The site on this VRR-NUC domain-containing protein poses a problem of mixed chemistry. Aromatic and aliphatic side chains on its strands and helices offer nonpolar surface, while a glycine-rich loop exposes backbone groups that need hydrogen-bond partners. A binder has to cover the first without leaving the second unsatisfied.

Target sequence: MKEKTFENKIKGFLKDNNCYFIKYWGGGYFTESGVPDLLVCCNGYFLGLEIKADNGIVSDLQKYNIEQIKKAGGMAMVVYPKDFDRLKELIRRLNNE

Starting design, an 81-residue minibinder: MSLEAILKFDALALALFMEIARAFRKFGKPSSKKQKKIDKLFKKYTKKFEKMLMKNPNPSEEEMQKVVKKFKKELYKIIKS

Predicted starting complex, target first:
């Protein structure tokens, strides 16, 4: 599955499950930013989502930002297509907290 | 662009979104109209931080915190409007 197609499926699920999100662009000069592709707020919980196609590689900067989100009290995950059911479960759980 | 500047930019972007999440926790999720205003505010402040880092790639923690505080004030104005 192509990364953009998968991203659109995730966005659709988030909209259907009452989540707020921003698609992160990194700004003009900071296109090398490692901030996760989607910054999500579900029921007041912060969740960063780094979205990958099946063979996508996670950069060291992306890994670093995922850990910084967790250290700051948020959640973050790398999401391959095989992880979509796990992501859905997480979102449903956050919305029930 | 240096790695150090990228790391500071990333930290600010995350701090801005964390303020959004904290505000939604405190006041509830705002209307779609307010959410669109918050989207624009987030982009405004990431561009502001871009300019700051282009001028000074190593701003002090105090300077960065001042930007986040200004963002928080504007965020709360949108939510409470």
């Amino acid at each position: 599955m192509k990364e953009k197609t998968f991203e659109n499926k995730i966005k659709g699920f988030l909209k259907d499950n009452n989540c707020y999100f921003i698609k992160y662009w990194g700004g003009g000069y900071f296109t090398e930013s490692g901030v996760p592709d989607l910054l999500v707020c579900c029921n007041g919980y912060f969740l960063g989502l780094e979205i990958k196609a099946d063979n996508g590689i996670v950069s060291d900067l992306q890994k670093y930002n995922i850990e910084q989100i967790k250290k700051a009290g948020g959640m973050a995950m790398v999401v391959y297509p095989k992880d979509f059911d796990r992501l859905k479960e997480l979102i449903r759980r956050l919305n029930n907290e | 662009m240096s790695l150090e500047a990228i790391l500071k930019f990333d930290a600010l972007a995350l701090a801005l979104f964390m303020e959004i999440a904290r505000a939604f926790r405190k006041f509830g999720k705002p209307s779609s109209k307010k959410q669109k205003k918050i989207d624009k505010l987030f982009k405004k402040y990431t561009k502001k931080f871009e300019k700051m880092l282009m001028k000074n790639p190593n701003p002090s923690e105090e300077e960065m915190q001042k930007v986040v505080k200004k963002f928080k004030k504007e965020l709360y104005k949108i939510i409470k409007s």

All structures here are computer models, and every effect on binding is predicted from them rather than measured. Each trial makes a substitution in the working design, the best so far, and is compared with it.

## Trial 1: Met1

The substitution p.Met1Pro alters the binder's first residue, which rests on target Phe30. It is predicted to be helpful and enters the working design. Proline keeps Phe30 and also meets target Tyr29, probably because its compact, rigid ring fits well against aromatic faces.

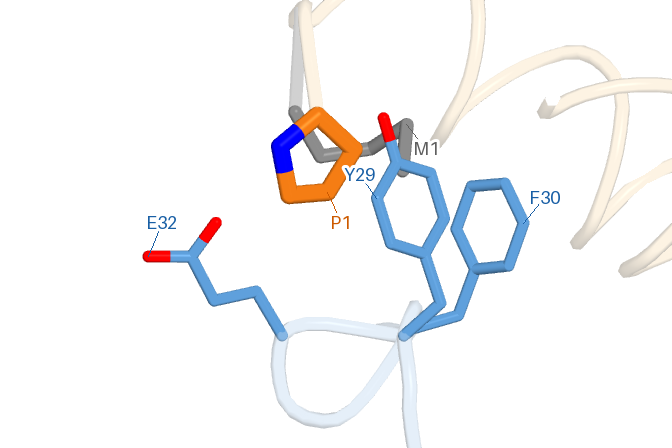
Close-up of p.Met1Pro with target Tyr29, Phe30 and Glu32, showing the old side chain in gray, the new in orange and the target's residues in blue. The close-ups each come from a single predicted structure, whose polar contacts are dashed; the text follows the consensus of the predictions, so the two can differ.

## Trial 2: Phe42

In the binder's second helix, Phe42 lies against target Ile22 and Tyr24. Adding a hydroxyl through p.Phe42Tyr is predicted to be harmless but brings no gain. Tyrosine retains only Ile22, suggesting that the Tyr24 contact is dispensable here.

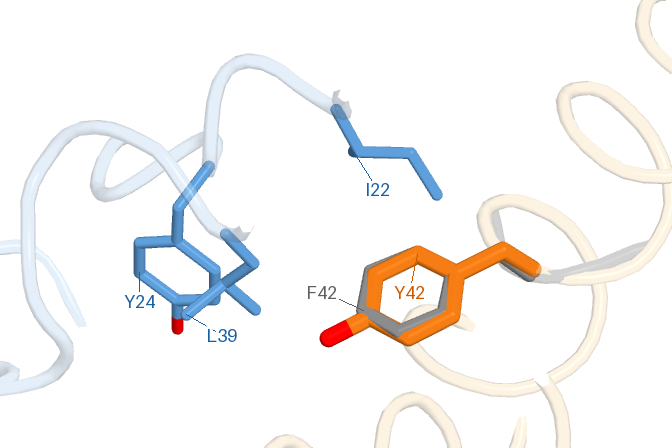
Target Ile22, Tyr24 and Leu39 around p.Phe42Tyr.

## Trial 3: Arg25

The substitution p.Arg25Leu removes a long, charged side chain from the first helix, where it contacts target Gly44 and Tyr45. It is expected to hurt. Leucine reaches only Gly44, and binder Phe9 loses target Tyr24. Arginine's length and polar tip may suit this edge of the site better.

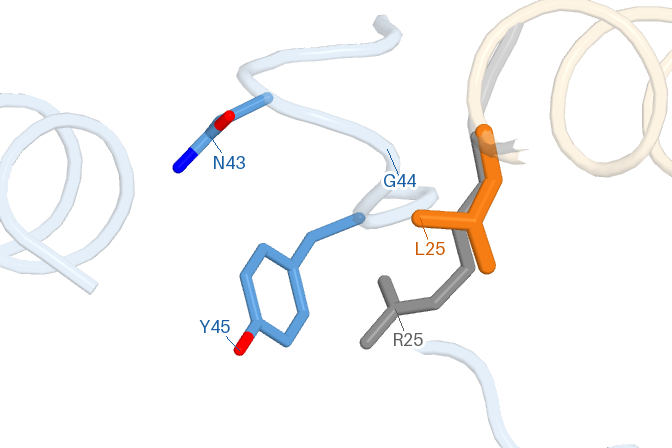
p.Arg25Leu beside target Asn43, Gly44 and Tyr45.

## Trial 4: Phe9

Phe9, in the first helix, touches target Tyr24, Phe30 and Ser33. With p.Phe9Val, the design ranks about the same. Valine keeps only Phe30, and binder Ile6 and Glu50 also lose contacts with that loop. Despite its broad reach, the ring appears to be optional.

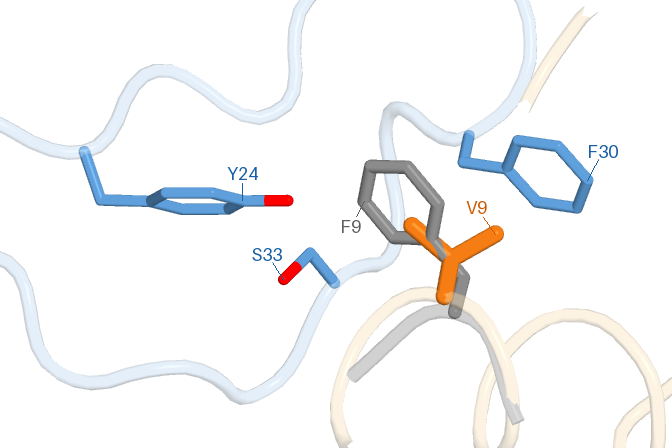
p.Phe9Val with target Tyr24, Phe30 and Ser33.

## Trial 5: Phe24

Near the end of the first helix, p.Phe24Leu replaces a ring that sits against target Tyr20 and Cys41. The change is predicted to diminish binding. Leucine meets the same partners, but neighboring contacts loosen, including the hydrogen bond from binder Lys29 to the backbone of target Asn18. A broad, flat ring probably seats this region better.

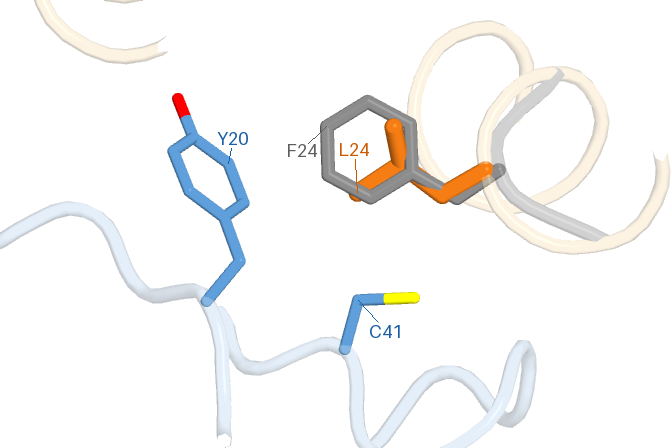
Target Tyr20 and Cys41 next to p.Phe24Leu.

## Trial 6: Ile38

Ile38, in the second helix, only grazes target Tyr20. The substitution p.Ile38Glu is predicted to be severely damaging. Glutamate contacts Tyr20 and hydrogen-bonds to it, yet binder Phe17 loses that tyrosine, Ala13 loses target Tyr24, and Lys29 loses its bond to the target backbone. A carboxylate is costly to remove from water, and here it may disturb the nonpolar packing that positions the binder's helices.

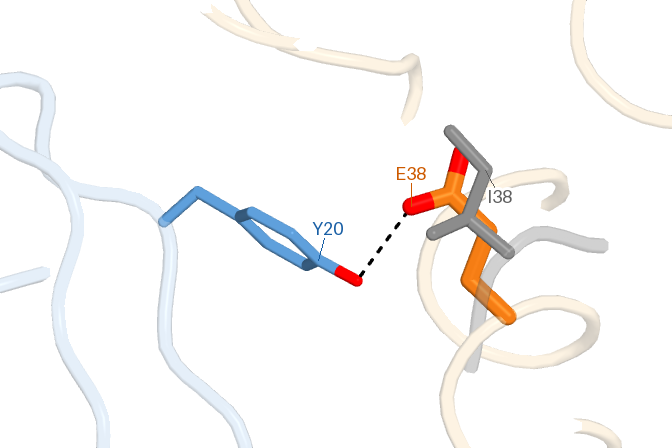
p.Ile38Glu alongside target Tyr20.

## Trial 7: Lys29

From the loop between the first two helices, Lys29 hydrogen-bonds to the side chain and backbone of target Asn18. The substitution p.Lys29Leu is predicted to be tolerated. Leucine merely leans on Asn18, so those bonds may be worth little, as is common where water competes for them.

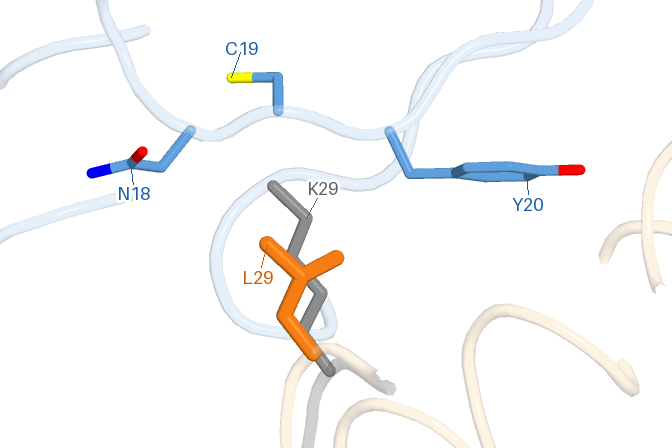
p.Lys29Leu near target Asn18, Cys19 and Tyr20.

## Trial 8: Asp39

The substitution p.Asp39Ser shortens a second-helix residue that both touches target Tyr20 and hydrogen-bonds to it. No real change in binding is expected. Serine gives up the packing but keeps a hydrogen bond, suggesting that the negative charge is unnecessary.

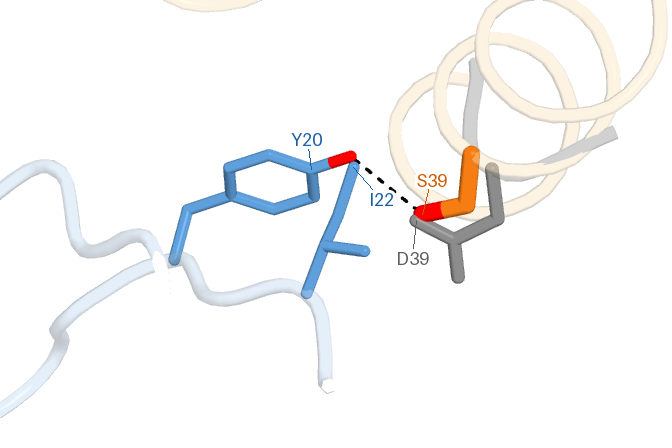
Target Tyr20 and Ile22 with p.Asp39Ser.

## Trial 9: Ala21

Ala21, in the first helix, makes only faint contact with target Cys41, Gly44 and Phe46. Enlarging it through p.Ala21Val is predicted to boost binding, and valine joins Pro1 in the working design. It fits against Cys41 and Phe46, although binder Asp39 loses its packing with target Tyr20. The added methyl groups probably fill a nonpolar gap that alanine leaves open.

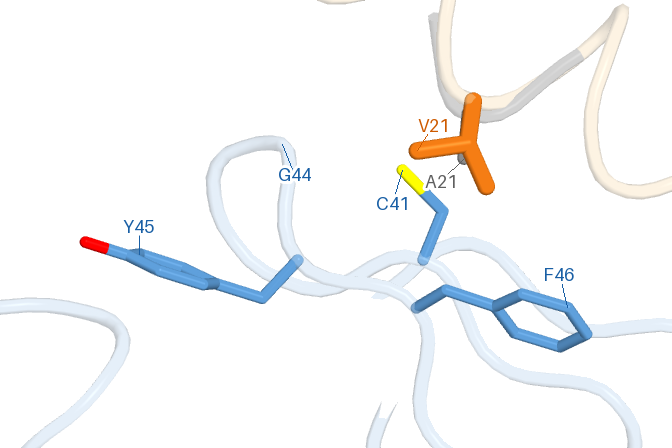
p.Ala21Val among target Cys41, Gly44, Tyr45 and Phe46.

## Trial 10: Phe9

In the working design, Phe9 now contacts target Tyr24, Gly26, Phe30 and Ser33. The p.Phe9Tyr variant ranks neither better nor worse. Tyrosine preserves these contacts and adds a hydrogen bond to the Gly26 backbone, which may only repay the cost of taking its hydroxyl out of water. As with valine, the position seems permissive.

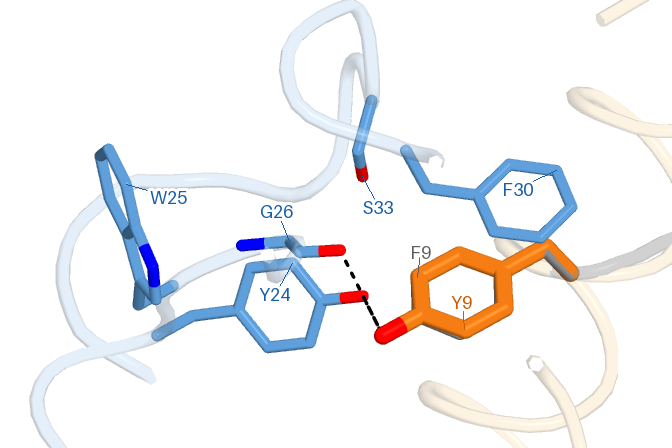
p.Phe9Tyr with target Tyr24, Trp25, Gly26, Phe30 and Ser33.

## Trial 11: Ile20

The substitution p.Ile20Met exchanges a branched first-helix side chain, set against target Tyr20, for a flexible one. It is predicted to be harmful. Methionine still touches Tyr20, and binder Asp39 regains its packing there, so the contacts do not explain the result. Isoleucine's stiffer shape may simply fit better.

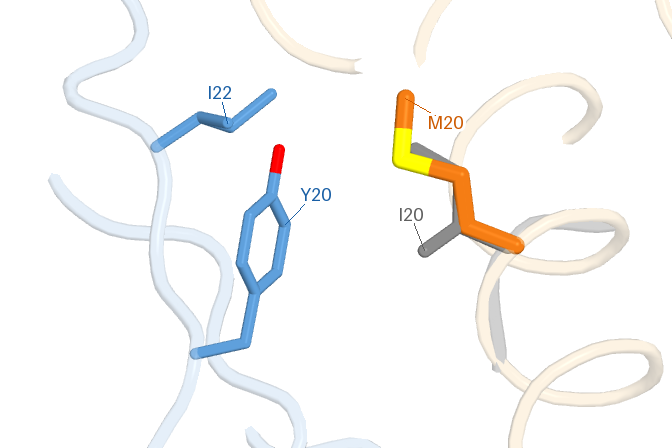
Target Tyr20 and Ile22 beside p.Ile20Met.

## Trial 12: Leu7

Early in the first helix, Leu7 meets Tyr64 on a target helix. Introducing a charge with p.Leu7Lys is predicted to be harmless. Lysine contacts both Tyr64 and target Leu61, plausibly using its hydrocarbon stem while its amino group stays in water.

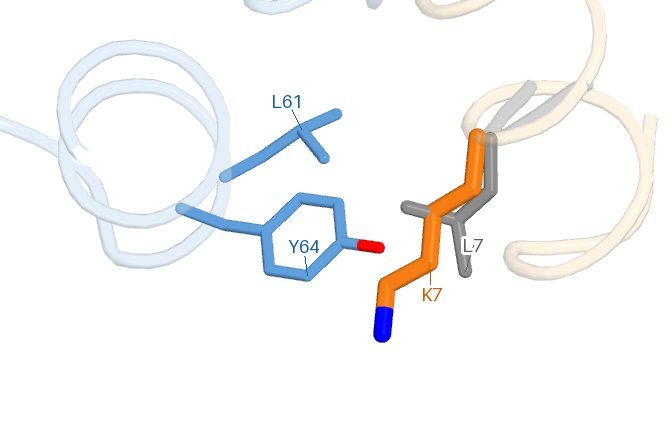
p.Leu7Lys with target Leu61 and Tyr64.

## Trial 13: Met18

The substitution p.Met18Gly deletes a first-helix side chain that rests on target Phe46. The ranking hardly moves. Glycine is almost out of reach of the ring, so methionine seems to add little, perhaps because binder Phe17 and Val21 already cover Phe46.

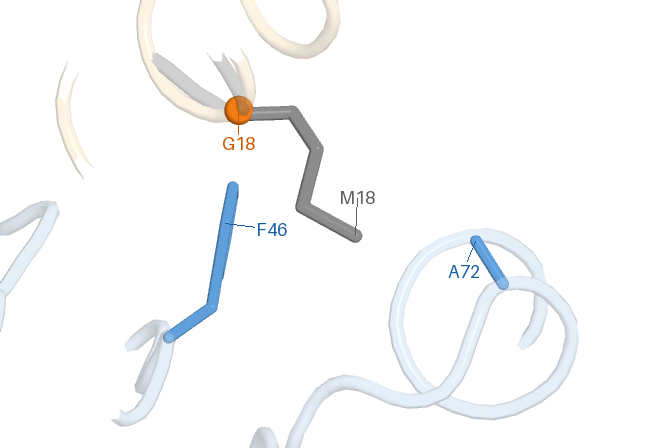
p.Met18Gly opposite target Phe46 and Ala72.

## Trial 14: Met54

Met54, late in the second helix, lies against target Tyr29. The exchange p.Met54Lys is expected neither to help nor to hurt. Lysine keeps the contact, suggesting that a long, flexible chain serves here with or without a charge.

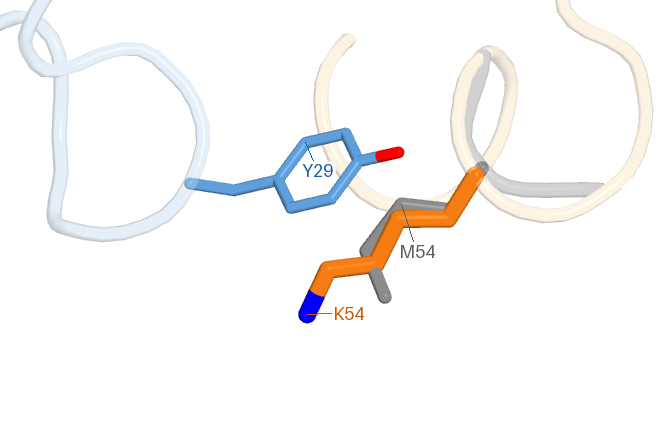
Target Tyr29 next to p.Met54Lys.

## Trial 15: Asp39

Asp39 now meets target Tyr20 through a hydrogen bond alone. The substitution p.Asp39Thr is predicted to be tolerated. Threonine bonds to Tyr20 through both side chain and backbone, without evident benefit. Together with the serine result, this implies that a small polar residue suffices.

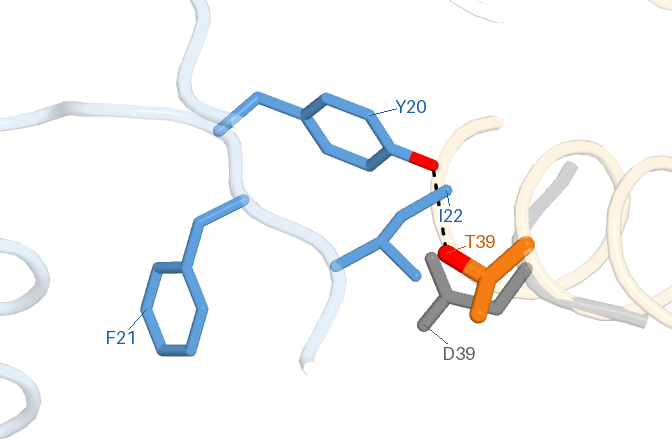
p.Asp39Thr near target Tyr20, Phe21 and Ile22.

## Trial 16: Glu50

In the second helix, Glu50 hydrogen-bonds to the backbone of target Gly28 and Tyr29 and lies against Tyr29 and Phe30. Reversing its charge with p.Glu50Arg leaves predicted binding essentially unchanged. Arginine loses the bonds but keeps both aromatic contacts, so neither the bonds nor the negative charge seems essential.

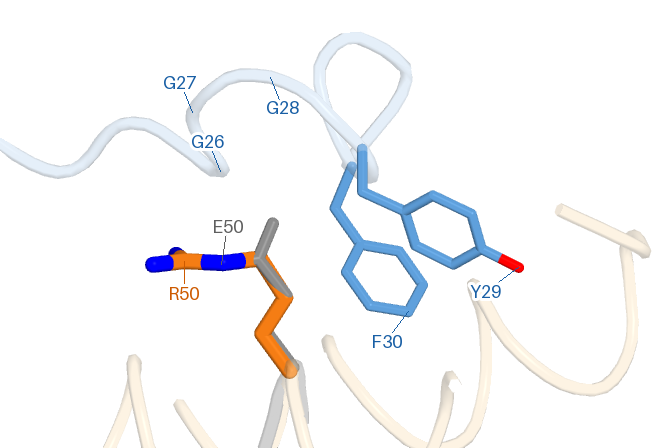
p.Glu50Arg by the target loop from Gly26 to Phe30.

## Trial 17: Ala5

The substitution p.Ala5Leu enlarges a first-helix residue that touches target Phe30. It ranks level with the working design. Leucine finds no new partner, while binder Leu7 gains target Leu61 and Phe9 loses target Tyr24 and Gly26. The added bulk appears to redistribute contacts without improving the fit.

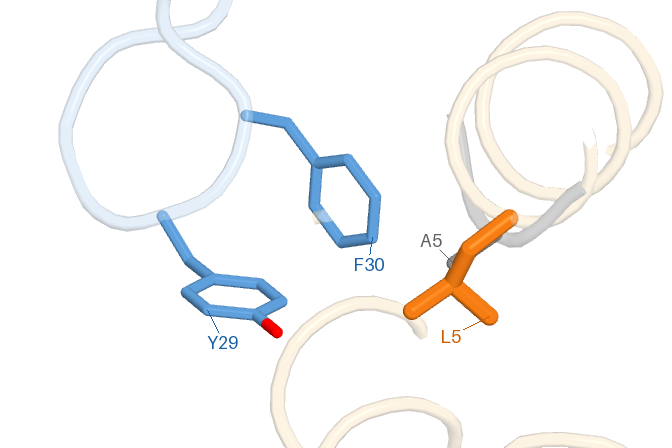
p.Ala5Leu with target Tyr29 and Phe30.

## The final design

The best design carries p.Met1Pro/p.Ala21Val and no other substitutions. It ranks far better than the starting design, and its interface is modelled with confidence.

Final sequence: PSLEAILKFDALALALFMEIVRAFRKFGKPSSKKQKKIDKLFKKYTKKFEKMLMKNPNPSEEEMQKVVKKFKKELYKIIKS

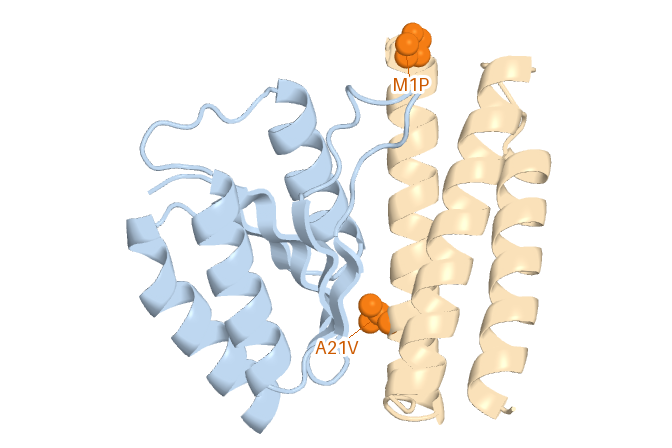
The whole final complex, with the target in pale blue, the binder in pale orange and the side chains that differ from the start as orange spheres.

## What this target wants from a binder

The predictions favor close nonpolar packing on the target's strands around Tyr20, Cys41 and Phe46. On the binder, that means branched Ile20 and Val21 and aromatic Phe24, with hydrophobic Ile38 beside them and long, polar Arg25 by target Gly44. At the other end of the site, they favor proline at binder position 1 against target Tyr29 and Phe30.

Binder Phe17 spans the strand surface, Leu14 meets target Val35 and Ile69, and Asp10 hydrogen-bonds to target Ser33, Gly34 and Asn65. These look central in the model, but no trial tests them.

Binder positions 5, 7, 9, 18, 29, 39, 42, 50 and 54 accept the individual substitutions tried, and extra hydrogen bonds bring no predicted gain. The predictions argue against leucine at binder positions 24 and 25, methionine at 20 and, most strongly, glutamate at 38, where even a new hydrogen bond does not make up for the substitution's cost.